# Reshaping a minibinder against a DUF2135 protein

Our starting design was a 64-residue minibinder with three helices, sitting against a DUF2135 domain-containing protein from a Deltaproteobacteria bacterium. Its third helix lay across a patch of acidic and hydrophobic side chains, its N-terminal loop reached in alongside, and the other helices touched the target's N-terminal region. All structures and binding effects here were computed, not measured.

Target sequence: MTAFAALLVWSHDTENTLASFGWKSKVVYPRRSRSSDGLEIRSTTPKTTISATLTWSLGDADVDLYTTQPDDETAWYQHVATSIGGRLDVENTQGFGPENYFLSSEEGDTVLPGTYTVRVHYYSDHLKTLGMPARAVQYRVVIIVNEGTPSERREFREGTLAVDDSGNATPGGSGPDWATVAEVNPASQ

Starting binder: RIHLNYEEVMKMAEEVKQLMRKAGFDPSDKETVRRVMDEALEEARGDYDAVHALRLIKLALLLQ

Each mutant was compared with its parent, the best design up to that point. I'll label target residues as such; all others are the binder's.

## p.Ala40Gly and p.Glu43Ser

We began on the second helix, where Ala40 and Glu43 both rested against target Phe4. Carrying these swaps, the binder formed a predicted interaction that matched the parent's, so the parent stayed. The smaller residues only grazed that ring, suggesting that these contacts contributed little.

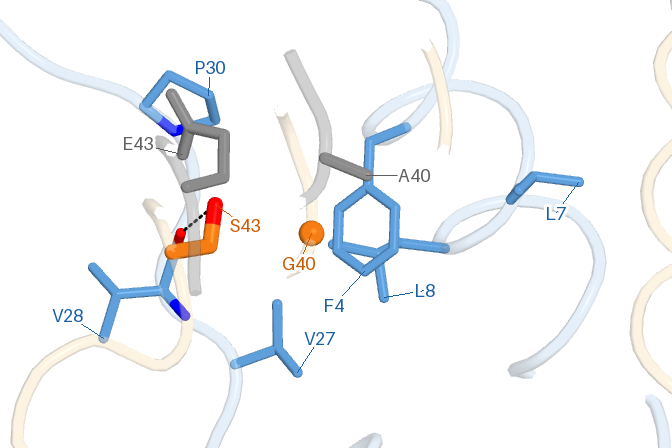
p.Ala40Gly and p.Glu43Ser near target Phe4, with old side chains gray, new ones orange and target residues blue. Dashes in these pictures mark polar contacts in a single prediction; the discussion ignores those that don't recur across predictions.

## p.Tyr6Met, p.Arg45His, p.His52Lys and p.Lys58Gln

Tyr6 lay against target Leu130, and Arg45 brushed target Glu91 and Thr93. His52 and Lys58 hydrogen-bonded to target Asp62 and Gln94, respectively. This mutant was expected to bind less tightly than the parent and was dropped. It could not be placed reliably, leaving the cause open.

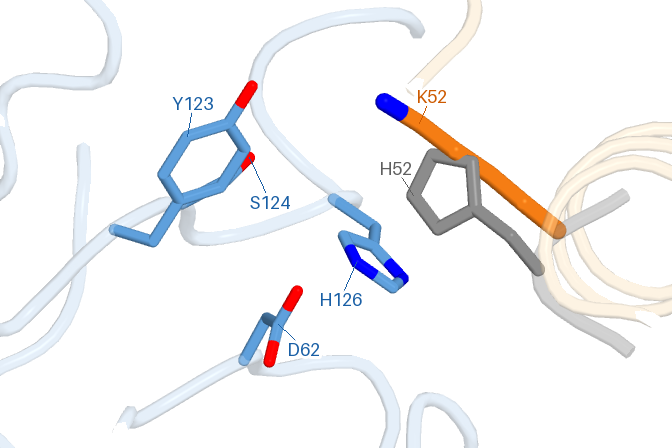
p.His52Lys with target Asp62, Tyr123, Ser124 and His126.

## p.Glu39Leu and p.Leu59Phe

Glu39 touched target Phe4, while Leu59 nestled among target Asp60, His126, Leu127 and Leu130. With both swapped, predicted affinity fell sharply, and we kept the parent. No dependable pose emerged. Phenylalanine may have been too bulky for leucine's niche, although it never appeared alone.

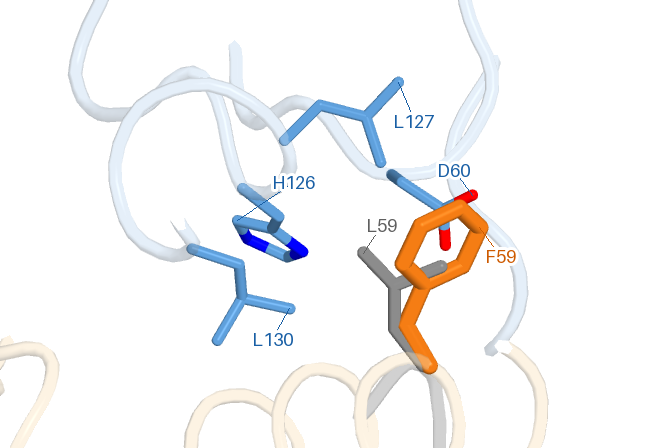
p.Leu59Phe, laid onto the parent's pose, with target Asp60, His126, Leu127 and Leu130.

## p.Tyr48Trp and p.Lys58Glu

On the third helix, Tyr48 leaned on target Val80 and Val90, and Lys58 hydrogen-bonded to target Gln94. Predicted binding was on par with the parent, which remained. Tryptophan kept the valine contact at target position 90, while glutamate found no steady partner. Apparently that hydrogen bond was dispensable here.

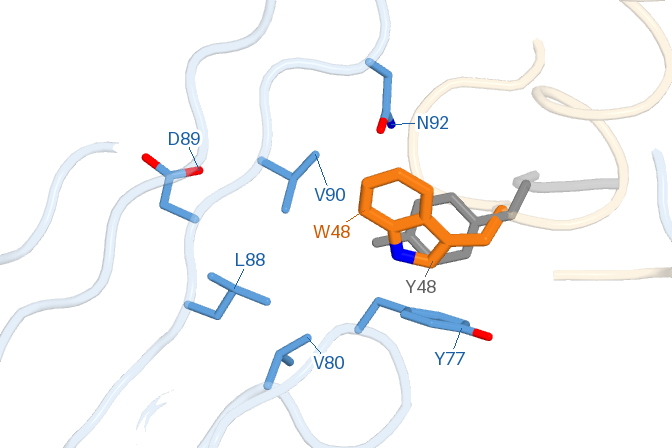
p.Tyr48Trp with target Tyr77, Val80 and Val90.

## p.Tyr48His and p.Arg55Lys

Again Tyr48 left its two target valines, this time alongside a swap at Arg55, which formed a salt bridge with target Asp62 and hydrogen-bonded to the backbone of target Thr93. If tested, this mutant should come out far ahead, by the prediction, and it became the parent.

The binder shifted, setting His48 against target Tyr77 and Tyr123. Lys55 kept the salt bridge and arginine's packing against target Thr93 and His126, but lost the hydrogen bond. Perhaps the smaller ring fitted better by the tyrosines, though we cannot divide the credit.

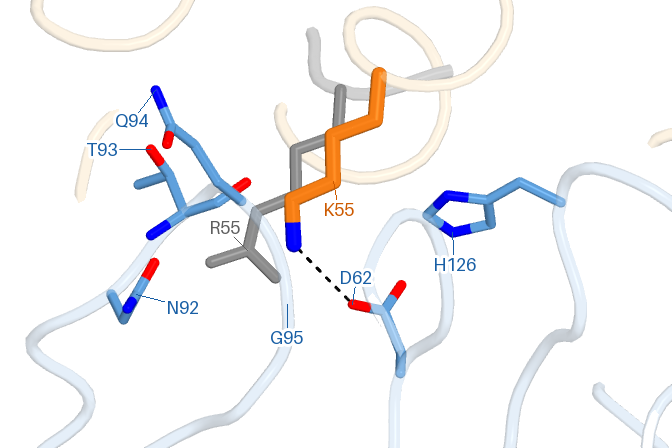
p.Arg55Lys with target Asp62, Thr93 and His126.

## p.Ala23Trp and p.Ala50Asn

Next came two alanines: Ala23 against target Phe4, and Ala50 just reaching target His12. On this prediction, the swaps would make binding much weaker, so neither was kept. Neither new side chain held a contact, and Leu19, Phe25 and Val36 lost their packing on the target's N-terminus. The added bulk may have unseated that face.

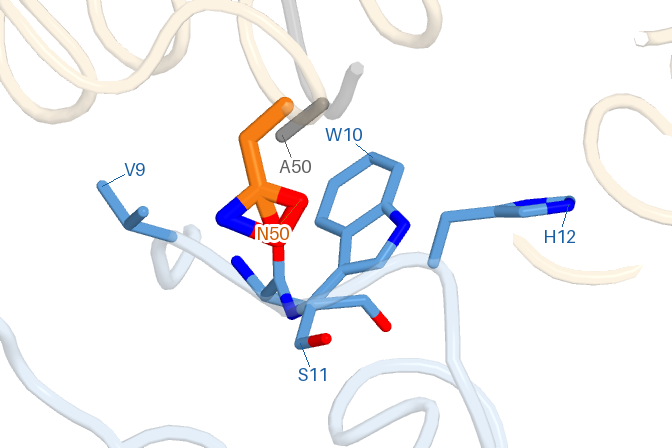
p.Ala50Asn near target Trp10, Ser11 and His12.

## p.His3Lys and p.Tyr6Lys

Near the binder's N-terminus, His3 skimmed target Gly167 and Tyr6 rested on target Leu130. With both lysines, the modelled interaction was stronger than the parent's, and this mutant took over.

Lys3 formed a salt bridge with target Asp164 and hydrogen-bonded to the backbone of target Tyr123. Lys6 still lay against target Leu130 and added a hydrogen bond to its backbone. Lysine plausibly suited both places because its hydrocarbon stem can pack while its charged tip reaches an oxygen.

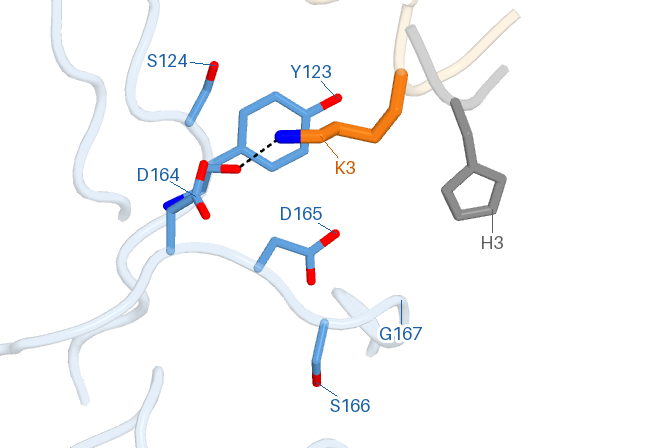
p.His3Lys with target Tyr123, Asp164 and Asp165.

## p.Lys3Glu and p.His48Tyr

These swaps removed Lys3, with its salt bridge and hydrogen bond, and His48, beside the two target tyrosines. The mutant was expected to bind less tightly and was set aside. Glu3 hydrogen-bonded to target Ser166 instead, and Tyr48 returned to the target valines, losing target Tyr123. Either the lost charge pairing or the larger ring could have been responsible.

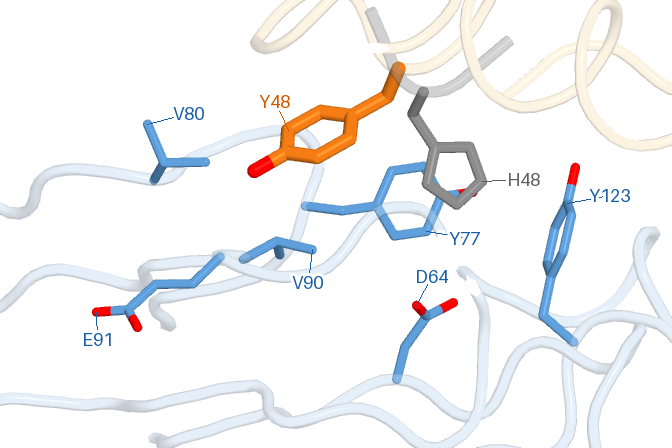
p.His48Tyr with target Tyr77, Val80, Val90 and Tyr123.

## p.Leu19Val, p.Glu39Gln, p.Ala53Leu and p.Leu54Tyr

Leu19 touched target Phe4 and Leu8, and Glu39 touched target Met1 and Thr2. Ala53 had no steady partner, and Leu54 grazed target Val9. Predicted affinity matched the parent's, so the parent stood.

Val19 and Tyr54 met target Trp10, Leu53 met target Leu18, and Gln39 hydrogen-bonded to the backbone of target Phe4. Rearranging contacts with this region seemingly bought nothing.

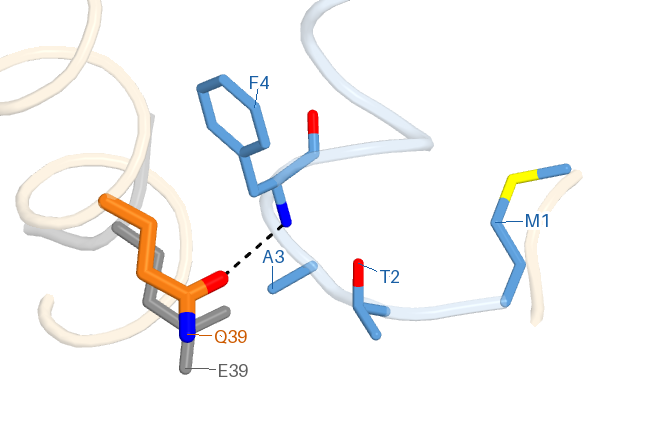
p.Glu39Gln with target Met1, Thr2, Ala3 and Phe4.

## p.Val16Met, p.His48Leu, p.Leu59His and p.Ala60Ile

Val16 rested on target Leu8, His48 on the target tyrosines, Leu59 in its niche, and Ala60 on target Leu130. The prediction was for much weaker binding, and the parent stayed. With no trustworthy pose, we can only suspect the polar ring at 59, crowding at 60 or the loss of His48.

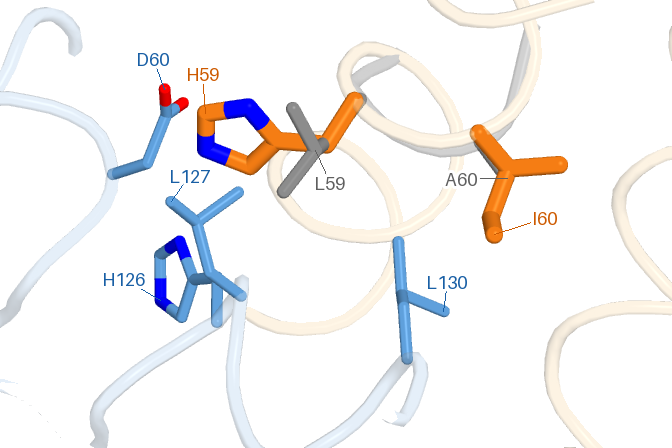
p.Leu59His and p.Ala60Ile, laid onto the parent's pose, with target Asp60, His126, Leu127 and Leu130.

## p.Gln18Ala, p.Leu19Glu, p.Ser28Thr and p.His52Tyr

Gln18 and Ser28 made no lasting target contact, Leu19 lay against target Phe4 and Leu8, and His52 against target Tyr123. In a test, this mutant was predicted to come out ahead, and all four swaps were carried forward.

Tyr52 covered target Ser124 as well as Tyr123. Glu19 merely brushed target Val9, and Ala18 and Thr28 stayed clear. The broader ring is a tempting explanation, but it was not isolated. In the shifted pose, His48 hydrogen-bonded to target Asp64, and both Arg1 and Lys3 paired with target Asp165.

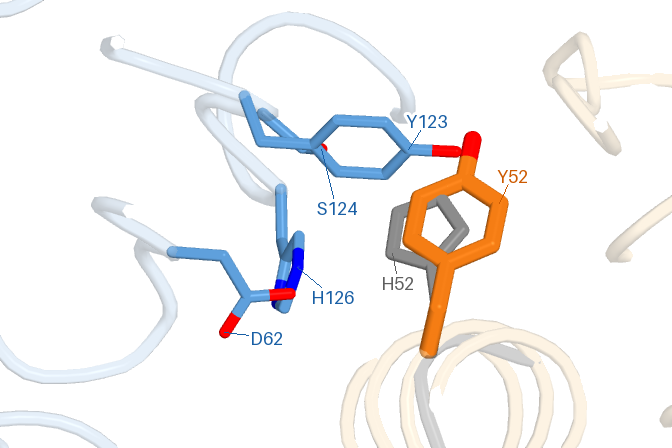
p.His52Tyr, with the parent laid onto the new pose, beside target Tyr123, Ser124 and His126.

## p.His48Ile and p.Lys58Ser

Here the swaps took away His48, bonded to target Asp64 beside the tyrosines, and Lys58, bonded to target Gln94. By the calculation, they would make binding much weaker, and both were discarded.

Ile48 retained only target Tyr77, Ser58 had no steady partner, and Lys3 let go of target Tyr123. Since an earlier mutant had tolerated losing Lys58, I suspect the isoleucine, whose side chain cannot hydrogen-bond.

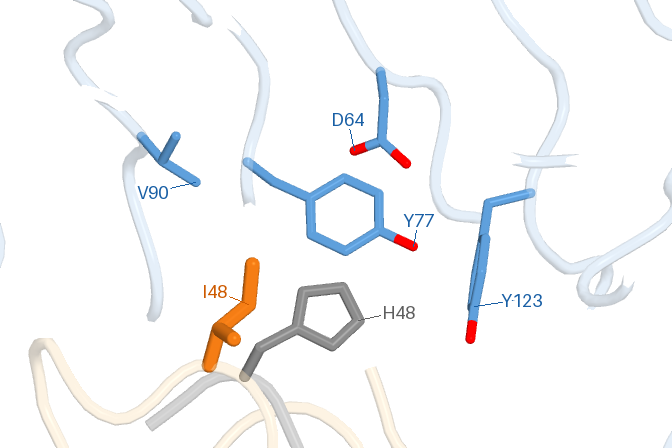
p.His48Ile with target Asp64, Tyr77 and Tyr123.

## p.Leu56Arg and p.Leu59Thr

Leu56 lay against target His126 and Thr129, a helical turn from Leu59 in its niche. Carrying both swaps, the binder formed a far weaker predicted interaction, so the leucines stayed.

Arg56 hydrogen-bonded to target His126 and Thr59 to target Asp60, but packing against target Leu127 and Thr129 disappeared. New hydrogen bonds probably could not repay the loss of a close hydrophobic fit.

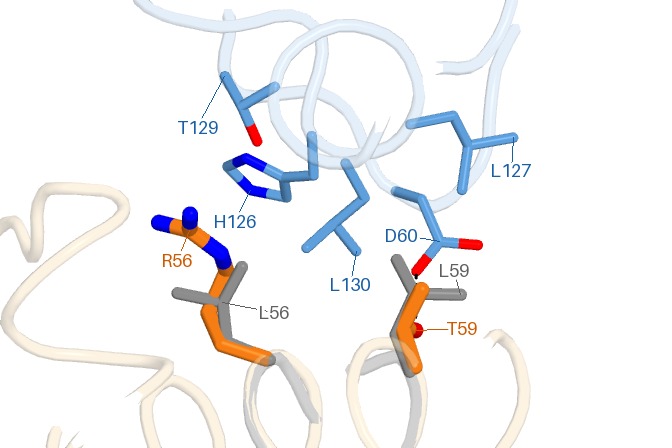
p.Leu56Arg and p.Leu59Thr, with the parent laid onto the new pose, beside target Asp60, His126, Leu127, Thr129 and Leu130.

## p.Met37Val, p.Arg45Leu, p.His48Tyr and p.Leu56His

Met37 grazed target Leu8, and Arg45 hydrogen-bonded to the backbone of target Glu91. His48 held target Asp64, while Leu56 touched target His126 and Thr129. This mutant was expected to bind far less tightly and went no further.

His56 kept leucine's partners and Val37 had none. The hydrogen bonds at 45 and 48 vanished, as did those from Ile2 and Lys3 to target Tyr123, and these losses may have added up.

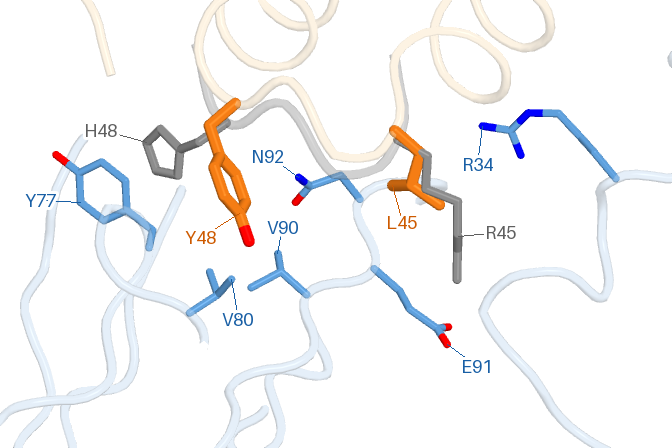
p.Arg45Leu and p.His48Tyr, with the parent laid onto the new pose, near target Tyr77, Val90, Glu91 and Asn92.

## p.Lys3Glu, p.Leu4Phe, p.Met12Thr and p.Leu41Phe

Lys3 engaged target Tyr123 and Asp165, and Leu41 rested on target Thr93. Leu4 only skimmed target Thr129, and Met12 had no steady contact. Computed affinity dropped steeply, and the parent remained.

Positions 4 and 12 gained nothing, and Phe41 lost its partner. Glu3 sat close to target Asp165, and Arg1 lost its salt bridge there, so charge repulsion was a likely contributor.

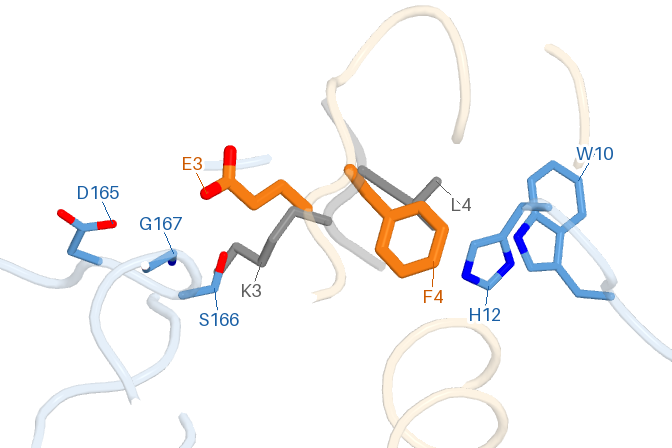
p.Lys3Glu and p.Leu4Phe, with the parent laid onto the new pose, near target Asp165, Ser166 and Gly167.

## p.Ala23Glu and p.Glu43Ala

By now Ala23 had no regular partner, and Glu43 lay against target Leu7. Predicted binding was on par with the parent, which we retained. Neither replacement held onto the target, suggesting again that the contact at 43 mattered little.

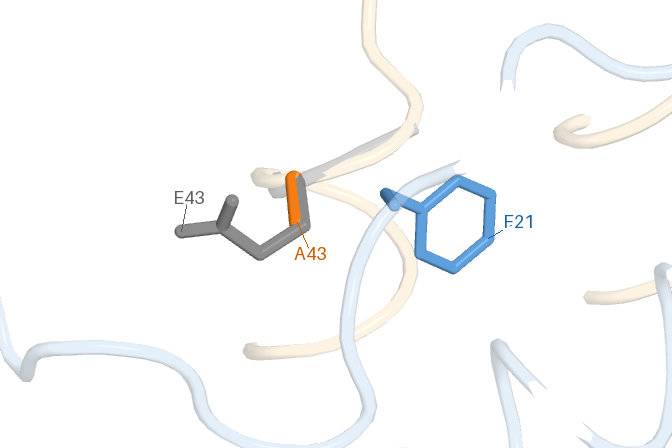
p.Glu43Ala, with the parent laid onto the new pose, and target Phe21.

## p.Lys3Arg, p.Lys6Glu, p.Ala40Ile and p.Leu54Met

Lys3 and Lys6 hydrogen-bonded to the backbones of target Tyr123 and Leu130. Ala40 brushed target Leu7 and Leu8, while Leu54 had no steady contact. If tested, the mutant should fall far behind, according to the prediction, so it was dropped.

Arg3 kept the salt bridge to target Asp165, but both backbone hydrogen bonds were gone. Ile40 and Met54 picked up target Trp23, among other contacts, apparently without compensating. Positive charge at 3 did not by itself preserve the arrangement.

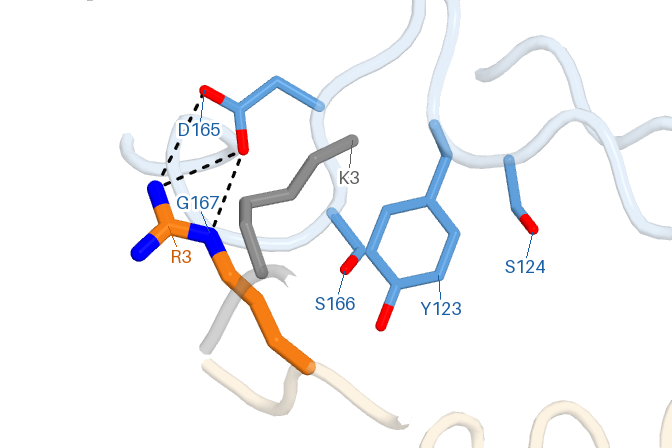
p.Lys3Arg with target Tyr123, Asp165 and Gly167.

## p.Val36His and p.Leu41Asn

Back on the second helix, Val36 had no lasting partner and Leu41 rested on target Thr93. On this prediction, the swaps would make binding weaker, and the parent was kept. His36 just reached target Ala3, while Asn41 only grazed target Thr93 and Gln94. Losing leucine's packing may explain the decline.

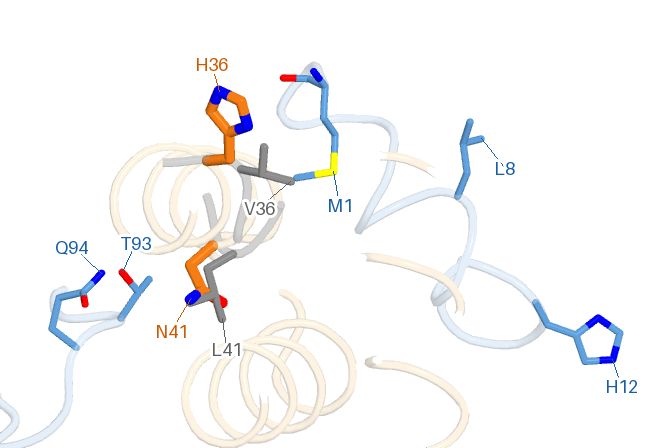
p.Val36His and p.Leu41Asn with target Met1, Thr93 and Gln94.

## What this target wants from a binder

The best design overall carried p.His3Lys, p.Tyr6Lys, p.Gln18Ala, p.Leu19Glu, p.Ser28Thr, p.Tyr48His, p.His52Tyr and p.Arg55Lys. Its interface was modelled with confidence, and its predicted binding was far stronger than the starting design's.

Final binder: RIKLNKEEVMKMAEEVKAEMRKAGFDPTDKETVRRVMDEALEEARGDHDAVYALKLIKLALLLQ

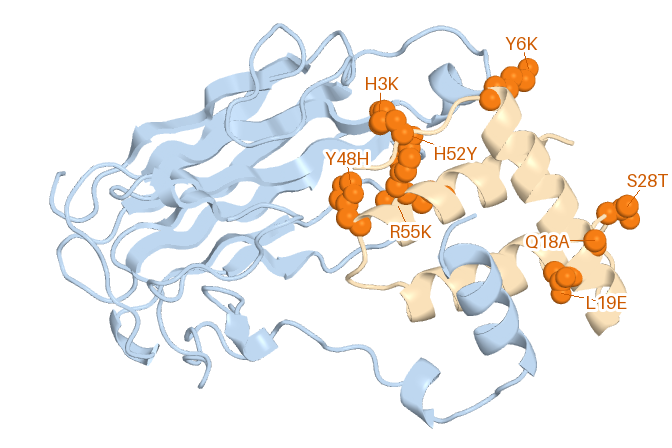
The final complex, with the target pale blue, the binder pale orange and side chains that differ from the start as orange spheres.

So what should we take away? Swaps always came in groups, so each preference is an inference. The predictions favored positive side chains facing the target's aspartates: Arg1 and Lys3 at target Asp165, and Lys55 at target Asp62. They also favored hydrogen bonds to the target's backbone, from Ile2 and Lys3 to Tyr123, Lys6 to Leu130, and Arg45 to Glu91.

On the third helix, they favored a small, hydrogen-bonding ring at 48, histidine beside target Asp64, Tyr77 and Tyr123, with tyrosine at 52. Leucine looked best at 56 and 59 against the target helix spanning His126 to Leu130, and at 41 against target Thr93.

The predictions argued against acidic residues at 3 or 6, purely aliphatic ones at 48, and bulkier or polar replacements for Leu59. Extra packing against the target's N-terminal region showed no clear benefit, so the priority would be to preserve the contacts of the binder's third helix and N-terminal end.